A phenylalanine on a helix of PqqD, the actinomycete peptide chaperone of pyrroloquinoline quinone biosynthesis, lay at the centre of the site addressed here, with a valine-rich strand and several charged residues nearby. The binder was a 114-residue nanobody. All structures and binding outcomes below were computed by a model, and none was measured experimentally.

Target sequence: MSADRAWRPRVAASAVLRRDHVRRSDVLLLPERVVVLHGSGRAVLDLCDGSRTVEEITAALGRAHSGPVAADDVASFLGRLRTQGCLR

Starting nanobody: QVQLVESGGGLVQVGGSLRLSCVVSGSIPSDSEFGWYRQAPGKRREMVADIDVFDTEVYAGSVKGRFTISRDNAKKTSYLQMNNVKPEDTGVYYCRLLGKGDYWGQGTQVTVSS

Predicted structure:
């Protein structure tokens, strides 16, 4: 799937989201990858349940923050996690 | 024009530590992310660690718990802290800057000896 307007990101079924109390961070565990999440990155993944396009995710983040969220940053984040096998 | 310079490679004993640095000269696009890749002799270049604009770190399973990627945007630098190194960590380590462009450094050799 191209990283176009129709894509509705979903966290991969093999991924497990956990709190790492030692690192004081959230981690997404996959068979061959470990993703360490902070602040905004975690908030983006909370919206990746397959029901929202990238545009809708960006808009939702903008409503939750005190200002607009950079759409390019959200798209880049999601695209890279897709390439890493973290999103479908 | 953008150029990446890796440093900090060298000889390290099994179980030891090494810190690699990647300094970017020139203008960094605002949404650029750093990656570290490695290539062992006769093998394909593989991703080791990645840090994006949200400071989200991604690690290959083979290095989890041993390597840590970080970035310092003010210094236009990424670091790869390599701890508890193993012989399989031997290879040429490449820094990558990815965003609107895709740039690679020339690599720095890491050799793990027993």
């Amino acid at each position: 799937m191209s990283a176009d307007r129709a894509w509705r990101p979903r966290v991969a079924a093999s991924a497990v989201l956990r709190r790492d109390h030692v690192r004081r961070s959230d981690v997404l565990l996959l068979p061959e990858r470990v993703v360490v999440l902070h602040g905004s990155g975690r908030a983006v993944l909370d919206l990746c349940d397959g029901s929202r396009t990238v545009e809708e995710i960006t808009a939702a983040l903008g409503r939750a923050h005190s200002g607009p969220v950079a759409a390019d940053d959200v798209a880049s984040f999601l695209g890279r996690l897709r390439t890493q096998g973290c999103l479908r | 024009q953008v150029q990446l310079v890796e440093s900090g490679g060298g000889l390290v004993q099994v179980g030891g530590s090494l810190r690699l640095s990647c300094v970017v000269s020139g203008s960094i696009p605002s949404d650029s992310e750093f990656g570290w890749y490695r290539q062992a002799p006769g093998k394909r270049r593989e991703m080791v660690a990645d840090i994006d604009v949200f400071d989200t770190e991604v690690y290959a399973g083979s290095v989890k718990g041993r390597f840590t990627i970080s970035r310092d945007n003010a210094k236009k630098t990424s670091y790869l802290q390599m701890n508890n190194v193993k012989p399989e960590d031997t290879g040429v380590y490449y820094c990558r800057l990815l965003g609107k462009g895709d740039y690679w450094g020339q690599g720095t050799q890491v050799t793990v000896s027993s």

Numbering ran sequentially along each chain, not by an antibody scheme. In the starting complex, the binder's CDR2 supplied most of the interface. Binder F54 lay against target S40, G41, D73 and the central F77, while binder E57, Y59 and G61 formed backbone hydrogen bonds with target V36, V34 and E32. Binder E33 made a salt bridge with target R80. Every substitution was made in the binder and compared with the parent sequence, the best design up to that point.

Trial 1 introduced F54N in CDR2, and the predicted binding call was a large loss. The phenyl ring had covered target S40, G41, D73 and F77, whereas the asparagine variant could not be placed reliably on the target. A small, polar amide was presumably a poor replacement for a broad nonpolar surface.

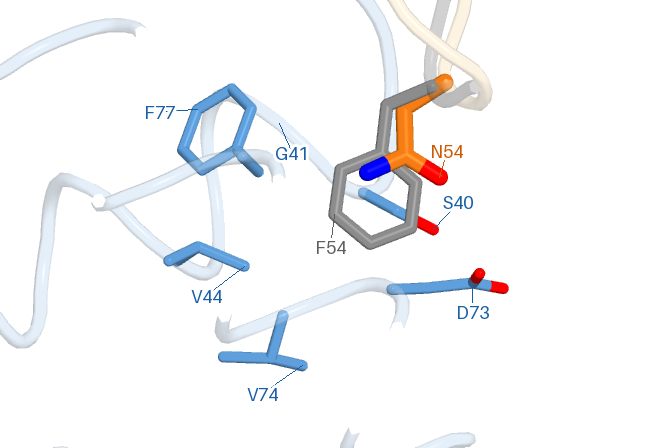
F54N laid onto the parent's pose near target S40, G41, D73 and F77, with the old side chain gray, the new one orange and target residues blue. Dashes in these pictures mark polar contacts in a single prediction; the discussion ignores those that don't recur across predictions.

Trial 2 combined D50E and Y59M in CDR2 with L98F in CDR3, a variant expected to come out behind the parent sequence. The hydrogen bond from binder D50 to target Q84 gave way to marginal contact. M59 kept the backbone bond to target V34 but lost the tyrosine's packing on V36, and neither residue at 98 engaged the target steadily. Binder M47 and F54 also lost contact with target R33 and S40, respectively. No single substitution could be blamed.

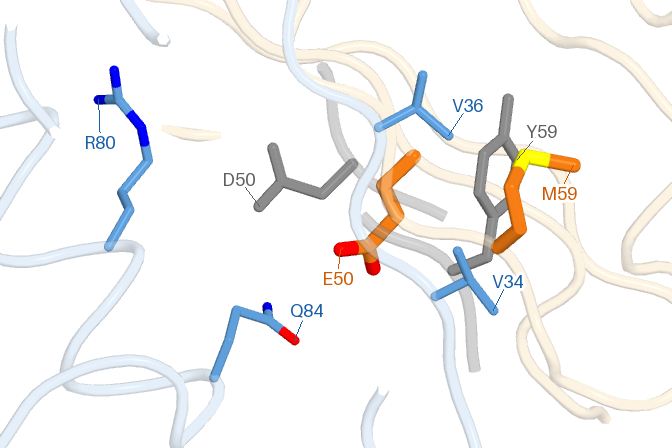
Y59M and D50E with target V34, V36, R80 and Q84.

Trial 3 made Y59L alone, which, per the model, probably left recognition of the target intact. Leucine retained the backbone bond to target V34, although packing against V36 disappeared, as did the contact of binder M47 with target R33. This suggested that the main chain mattered more here than the ring. The parent sequence was retained.

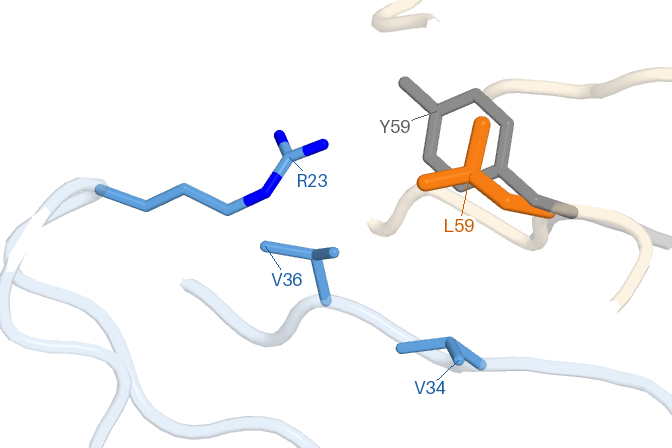
Y59L with target R23, V34 and V36.

Trial 4 joined D31N in CDR1 to D52T and V53S in CDR2, and the computed call was a large gain. Binder D31 and D52 had only grazed target D73 and F77. N31 now rested against target D72 and T52 against F77, while S53 had less contact with D73 than the valine had. Removing two carboxylates near the acidic target pair D72 and D73 plausibly eased repulsion, and threonine offered the aromatic ring a methyl group, but the contributions were not separated. The gain came despite binder R96 approaching the like-charged target R80.

All three substitutions were carried forward. In this new parent, binder D50 formed a salt bridge with target R80, and binder F54 also reached target V44 and V74.

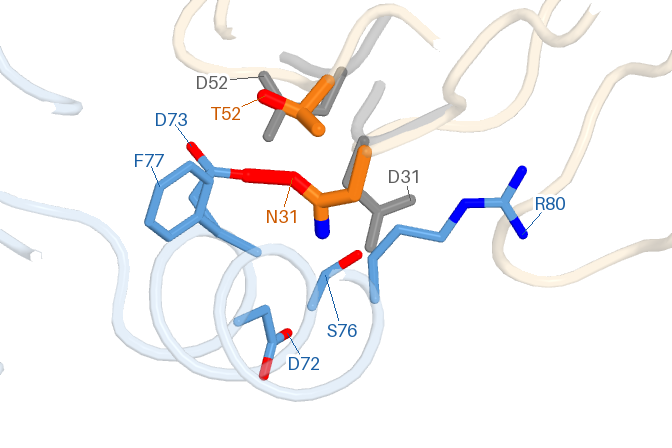
D31N and D52T with target D72, D73, S76, F77 and R80.

In trial 5, D50L was predicted to fall far behind the parent sequence. Leucine lay against target Q84 but could not reproduce the aspartate's salt bridge with R80. Binder N31 lost target D72, and binder R96 moved away from R80. The result suggested that a carboxylate beside the target arginine was worth more than added nonpolar contact.

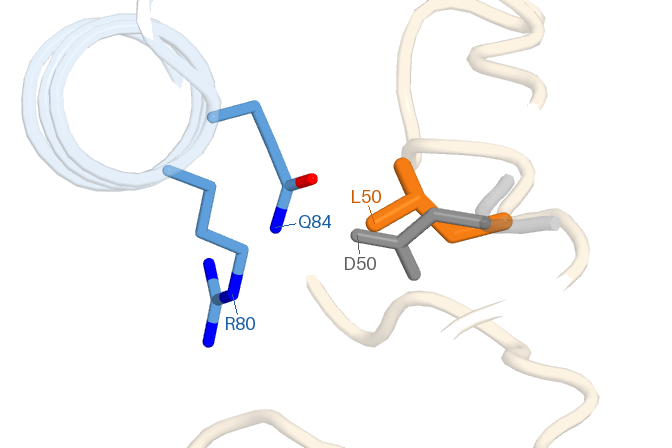
D50L with target R80 and Q84.

Trial 6 tested T56I in CDR2, which probably impaired recognition, according to the model. Threonine had contacted target F77, and isoleucine extended this to L37, G41, V44 and L45. Binder N31 exchanged its contact with target D72 for a hydrogen bond to D73, but the salt bridge from binder D50 to target R80 and the contact of binder F54 with target S40 were lost. The larger side chain may have filled its hydrophobic niche at the cost of displacing its neighbours.

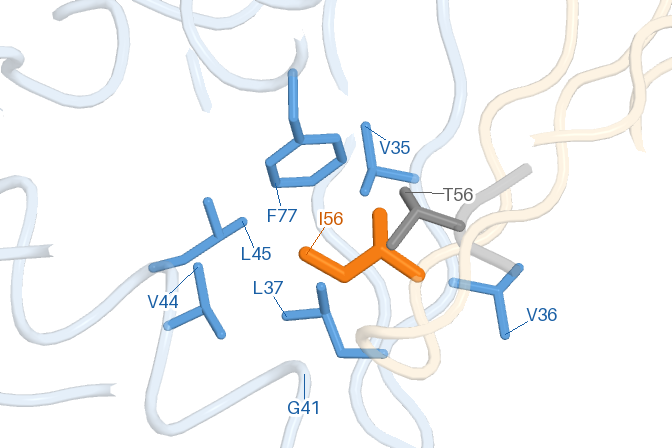
T56I with target L37, G41, V44, L45 and F77.

For trial 7, comprising S53K, F54H and D55H in CDR2, the modelled call was a large loss. H54 kept only target D73 from the phenylalanine's extensive patch, while K53 and H55 remained marginal to target D73 and H38. Binder N31, M47 and T56 lost target D72, R33 and F77, respectively. A smaller, more polar ring at 54 was a plausible cause, though it was not isolated.

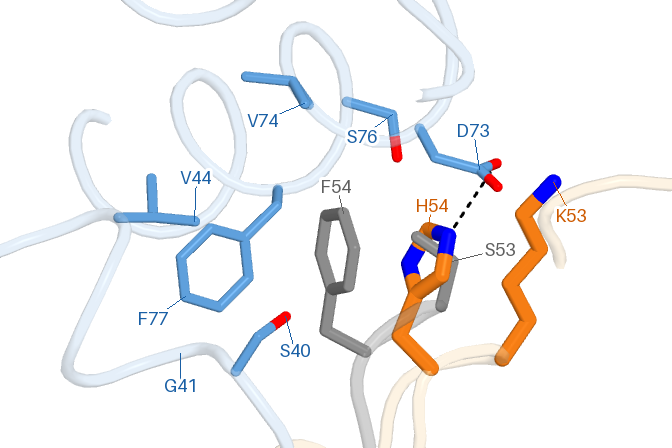
F54H and S53K with target S40, G41, V44, D73, V74 and F77.

Trial 8 introduced L98I in CDR3, and the variant was expected to finish level with the parent sequence. Both isomers lay against target R80, so this contact appeared indifferent to where the side chain branched. Leucine was kept.

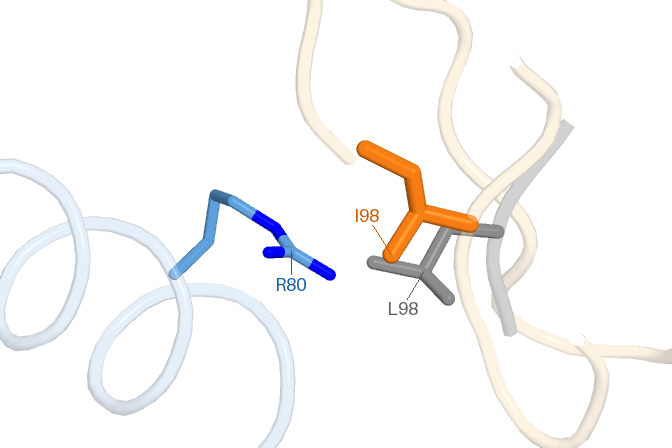
L98I with target R80.

Trial 9 made F54V, which the model indicated would severely impair recognition. Valine still touched target F77 but gave up S40, G41, V44, D73 and V74. Hydrophobicity alone therefore seemed insufficient at this position, which apparently needed the reach and flat face of a phenyl ring.

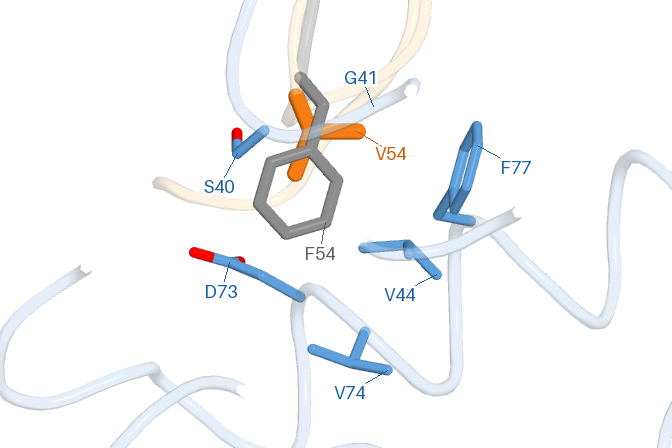
F54V with target S40, G41, V44, D73, V74 and F77.

Trial 10 combined E33D in CDR1, D55N in CDR2 and R96Y in CDR3, and the predicted call was a loss. Binder E33 had hydrogen-bonded to target S76 and formed a salt bridge with R80, but the shorter aspartate scarcely reached either. Y96 removed a like-charge pairing with target R80 while making little contact itself, N55 stayed peripheral near target H38, and binder N31 lost target D72. The forfeited polar bonds may have outweighed any relief of repulsion, although the substitutions were not separated.

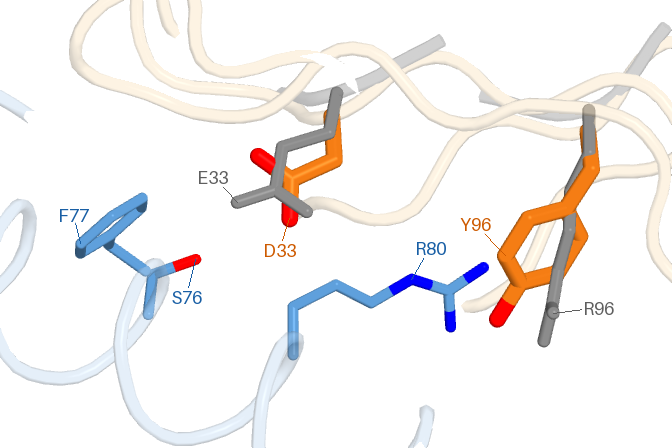
E33D and R96Y with target S76, F77 and R80.

In trial 11, D55E was computed to come out behind the parent sequence. Both acids merely brushed target V36 and H38. Binder T56 gained contact with target L37, and binder N31 lost D72. These small shifts did not clearly explain the outcome.

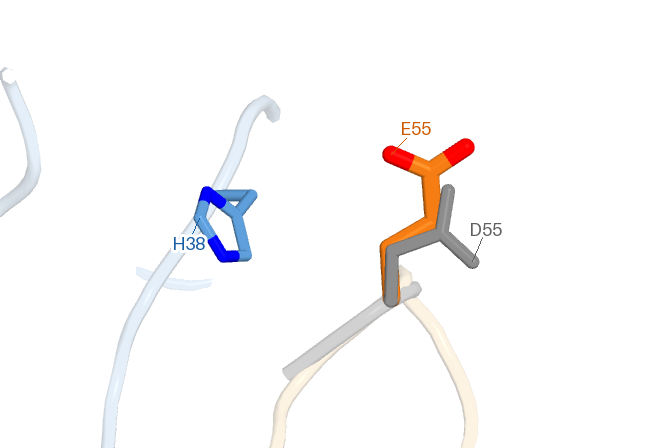
D55E with target H38.

Trial 12 tested T56M, which, per the model, probably weakened recognition substantially. Methionine added target L37 and G41 to the existing F77 contact, and binder D55 settled against target H38. However, binder N31, F54 and E57 lost their packing with target D72, S40 and V36, respectively. As with isoleucine, extra bulk at 56 appeared to disturb the surrounding fit.

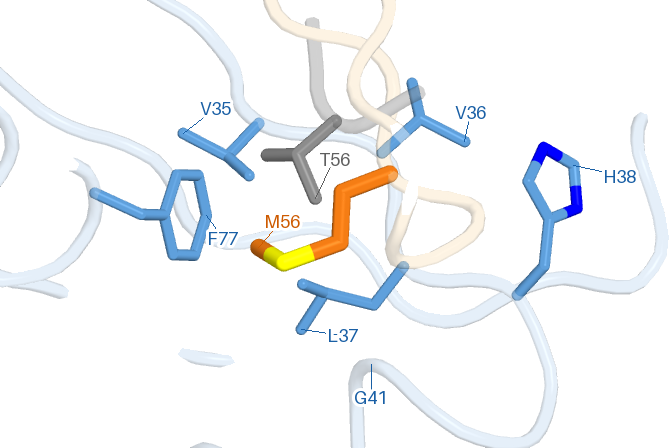
T56M with target L37, H38, G41 and F77.

Trial 13 brought together S53D, D55Y and L98R, and the computed call was a large loss. In the parent, binder S53 had bordered target D73, D55 had bordered V36 and H38, and L98 had rested on R80. The variant yielded no dependable binding geometry. An acid beside target D73 and an arginine beside target R80 could each have been repulsive, but this remained an inference from the parent's structure.

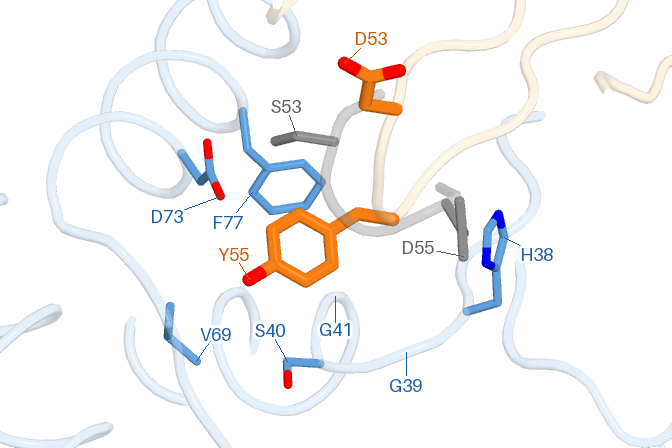
D55Y and S53D with target H38, S40, G41, D73 and F77.

Trial 14 combined F54W, D55N and Y59F, a variant expected to trail the parent sequence by a wide margin. Tryptophan retained target V44 and V74 but lost S40, G41, D73 and F77. N55 remained marginal, and F59 preserved the tyrosine's contacts with target V34 and V36. Binder N31 shifted from target D72 to D73, and binder E57 and V58 gained target H38 and R33, but both binder D50 and R96 disengaged from target R80. The indole may have been too large to sit as the phenyl ring had, though it was not tested alone.

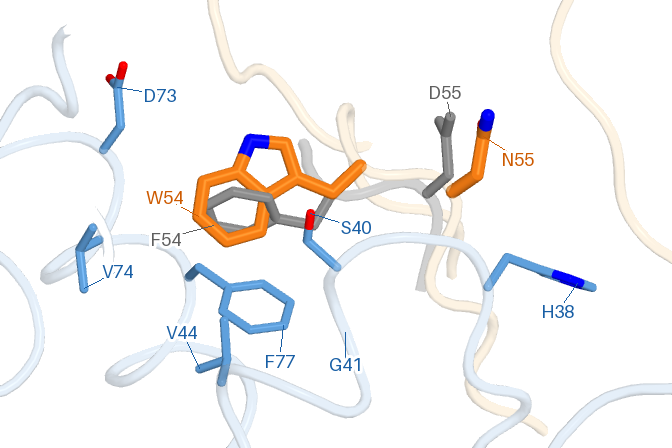
F54W and D55N with target H38, S40, G41, V44, D73, V74 and F77.

Trial 15 introduced D50P, D55G and Y59K, which together probably caused a severe loss of recognition in the model. No reliable complex emerged, so new contacts could not be assigned. Proline removed the carboxylate that had paired with target R80, glycine may have loosened CDR2, and lysine put a charge where tyrosine had met target V34 and V36. Any of these could have contributed.

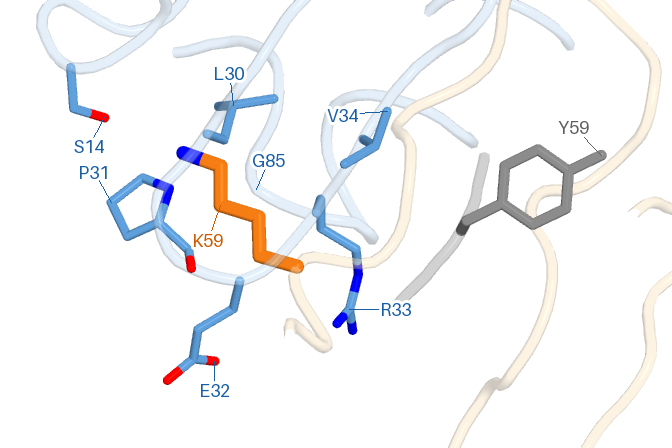
Y59K laid onto the parent's pose near target E32, R33 and V34.

Trial 16 made V58I in CDR2, and the predicted call was a gain. Isoleucine kept the valine's contacts with target V35 and Q84 and additionally reached L81. The extra carbon probably filled nonpolar space between the target's strand and helix, and no contacts were lost elsewhere. The substitution was carried forward.

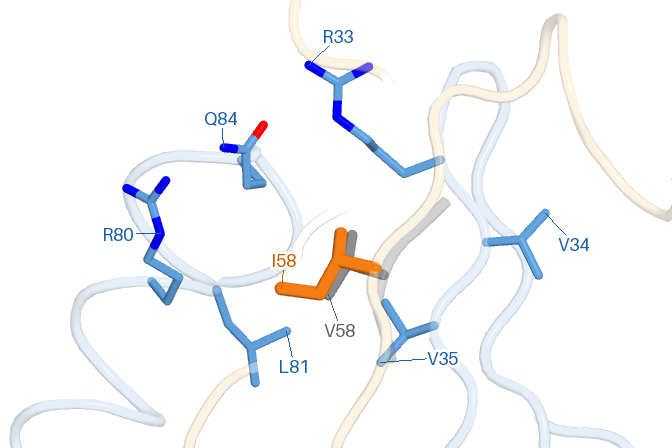
V58I with target V35, R80, L81 and Q84.

In trial 17, D50E was expected to come out ahead of the parent sequence. Glutamate preserved the salt bridge with target R80 and the hydrogen bond to Q84 that aspartate made in this parent, and it added packing against Q84. Binder E33 lost its own salt bridge with R80. The longer acid seemed to suit this setting, so the predicted loss in trial 2 may have reflected the accompanying substitutions or the earlier background. D50E was retained.

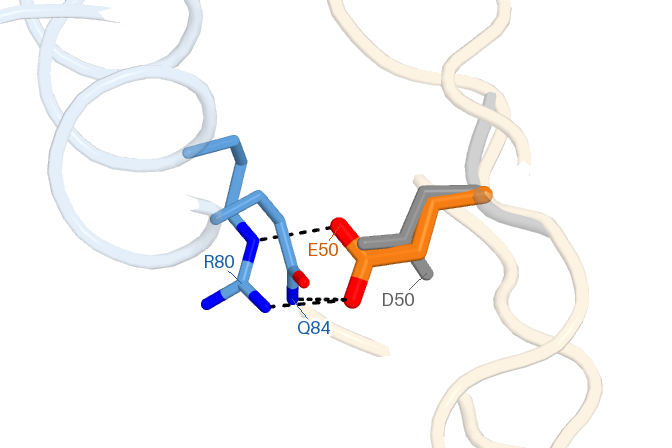
D50E with target R80 and Q84.

The best design overall carried D31N, D50E, D52T, V53S and V58I. Its interface was modelled with confidence, and its predicted binding was far better than that of the starting nanobody.

Final sequence: QVQLVESGGGLVQVGGSLRLSCVVSGSIPSNSEFGWYRQAPGKRREMVAEITSFDTEIYAGSVKGRFTISRDNAKKTSYLQMNNVKPEDTGVYYCRLLGKGDYWGQGTQVTVSS

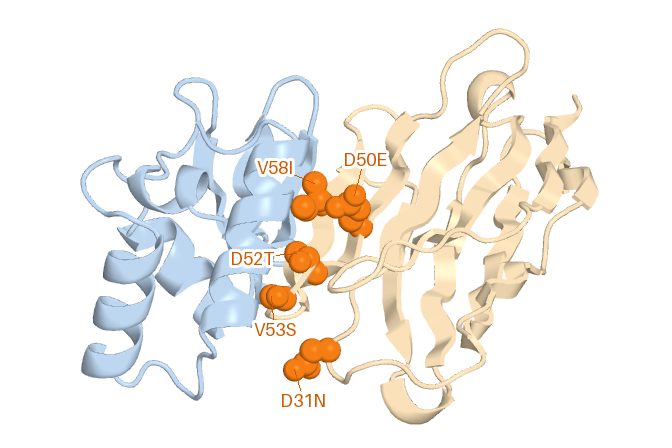
The final complex, with the target pale blue, the binder pale orange and side chains that differ from the start shown as orange spheres.

Taken together, the predictions favored an interface carried by CDR2. Its anchor was phenylalanine at binder position 54, set among target S40, G41, V44, V69, D73, V74 and F77, and every variant that replaced it was predicted to be far worse. An acid at 50, preferably glutamate in the final background, paired with target R80 and Q84, while isoleucine at 58 reached target V35 and L81. Backbone bonds from binder 57, 59 and 61 held the target's strand and adjoining loop, with some side-chain latitude at 59, and either leucine or isoleucine served at 98.

Near target D72, D73 and F77, the predictions favored small, neutral polar residues, with N31, T52 and S53 supported as a group. In the final model, binder T52 lay against target R80 and binder S53 hydrogen-bonded to the backbone of target D73. The changes to avoid, on these predictions, were replacing F54, removing the charge at 50, enlarging T56 and lengthening D55. Added contacts tended to help only when the surrounding fit was largely preserved.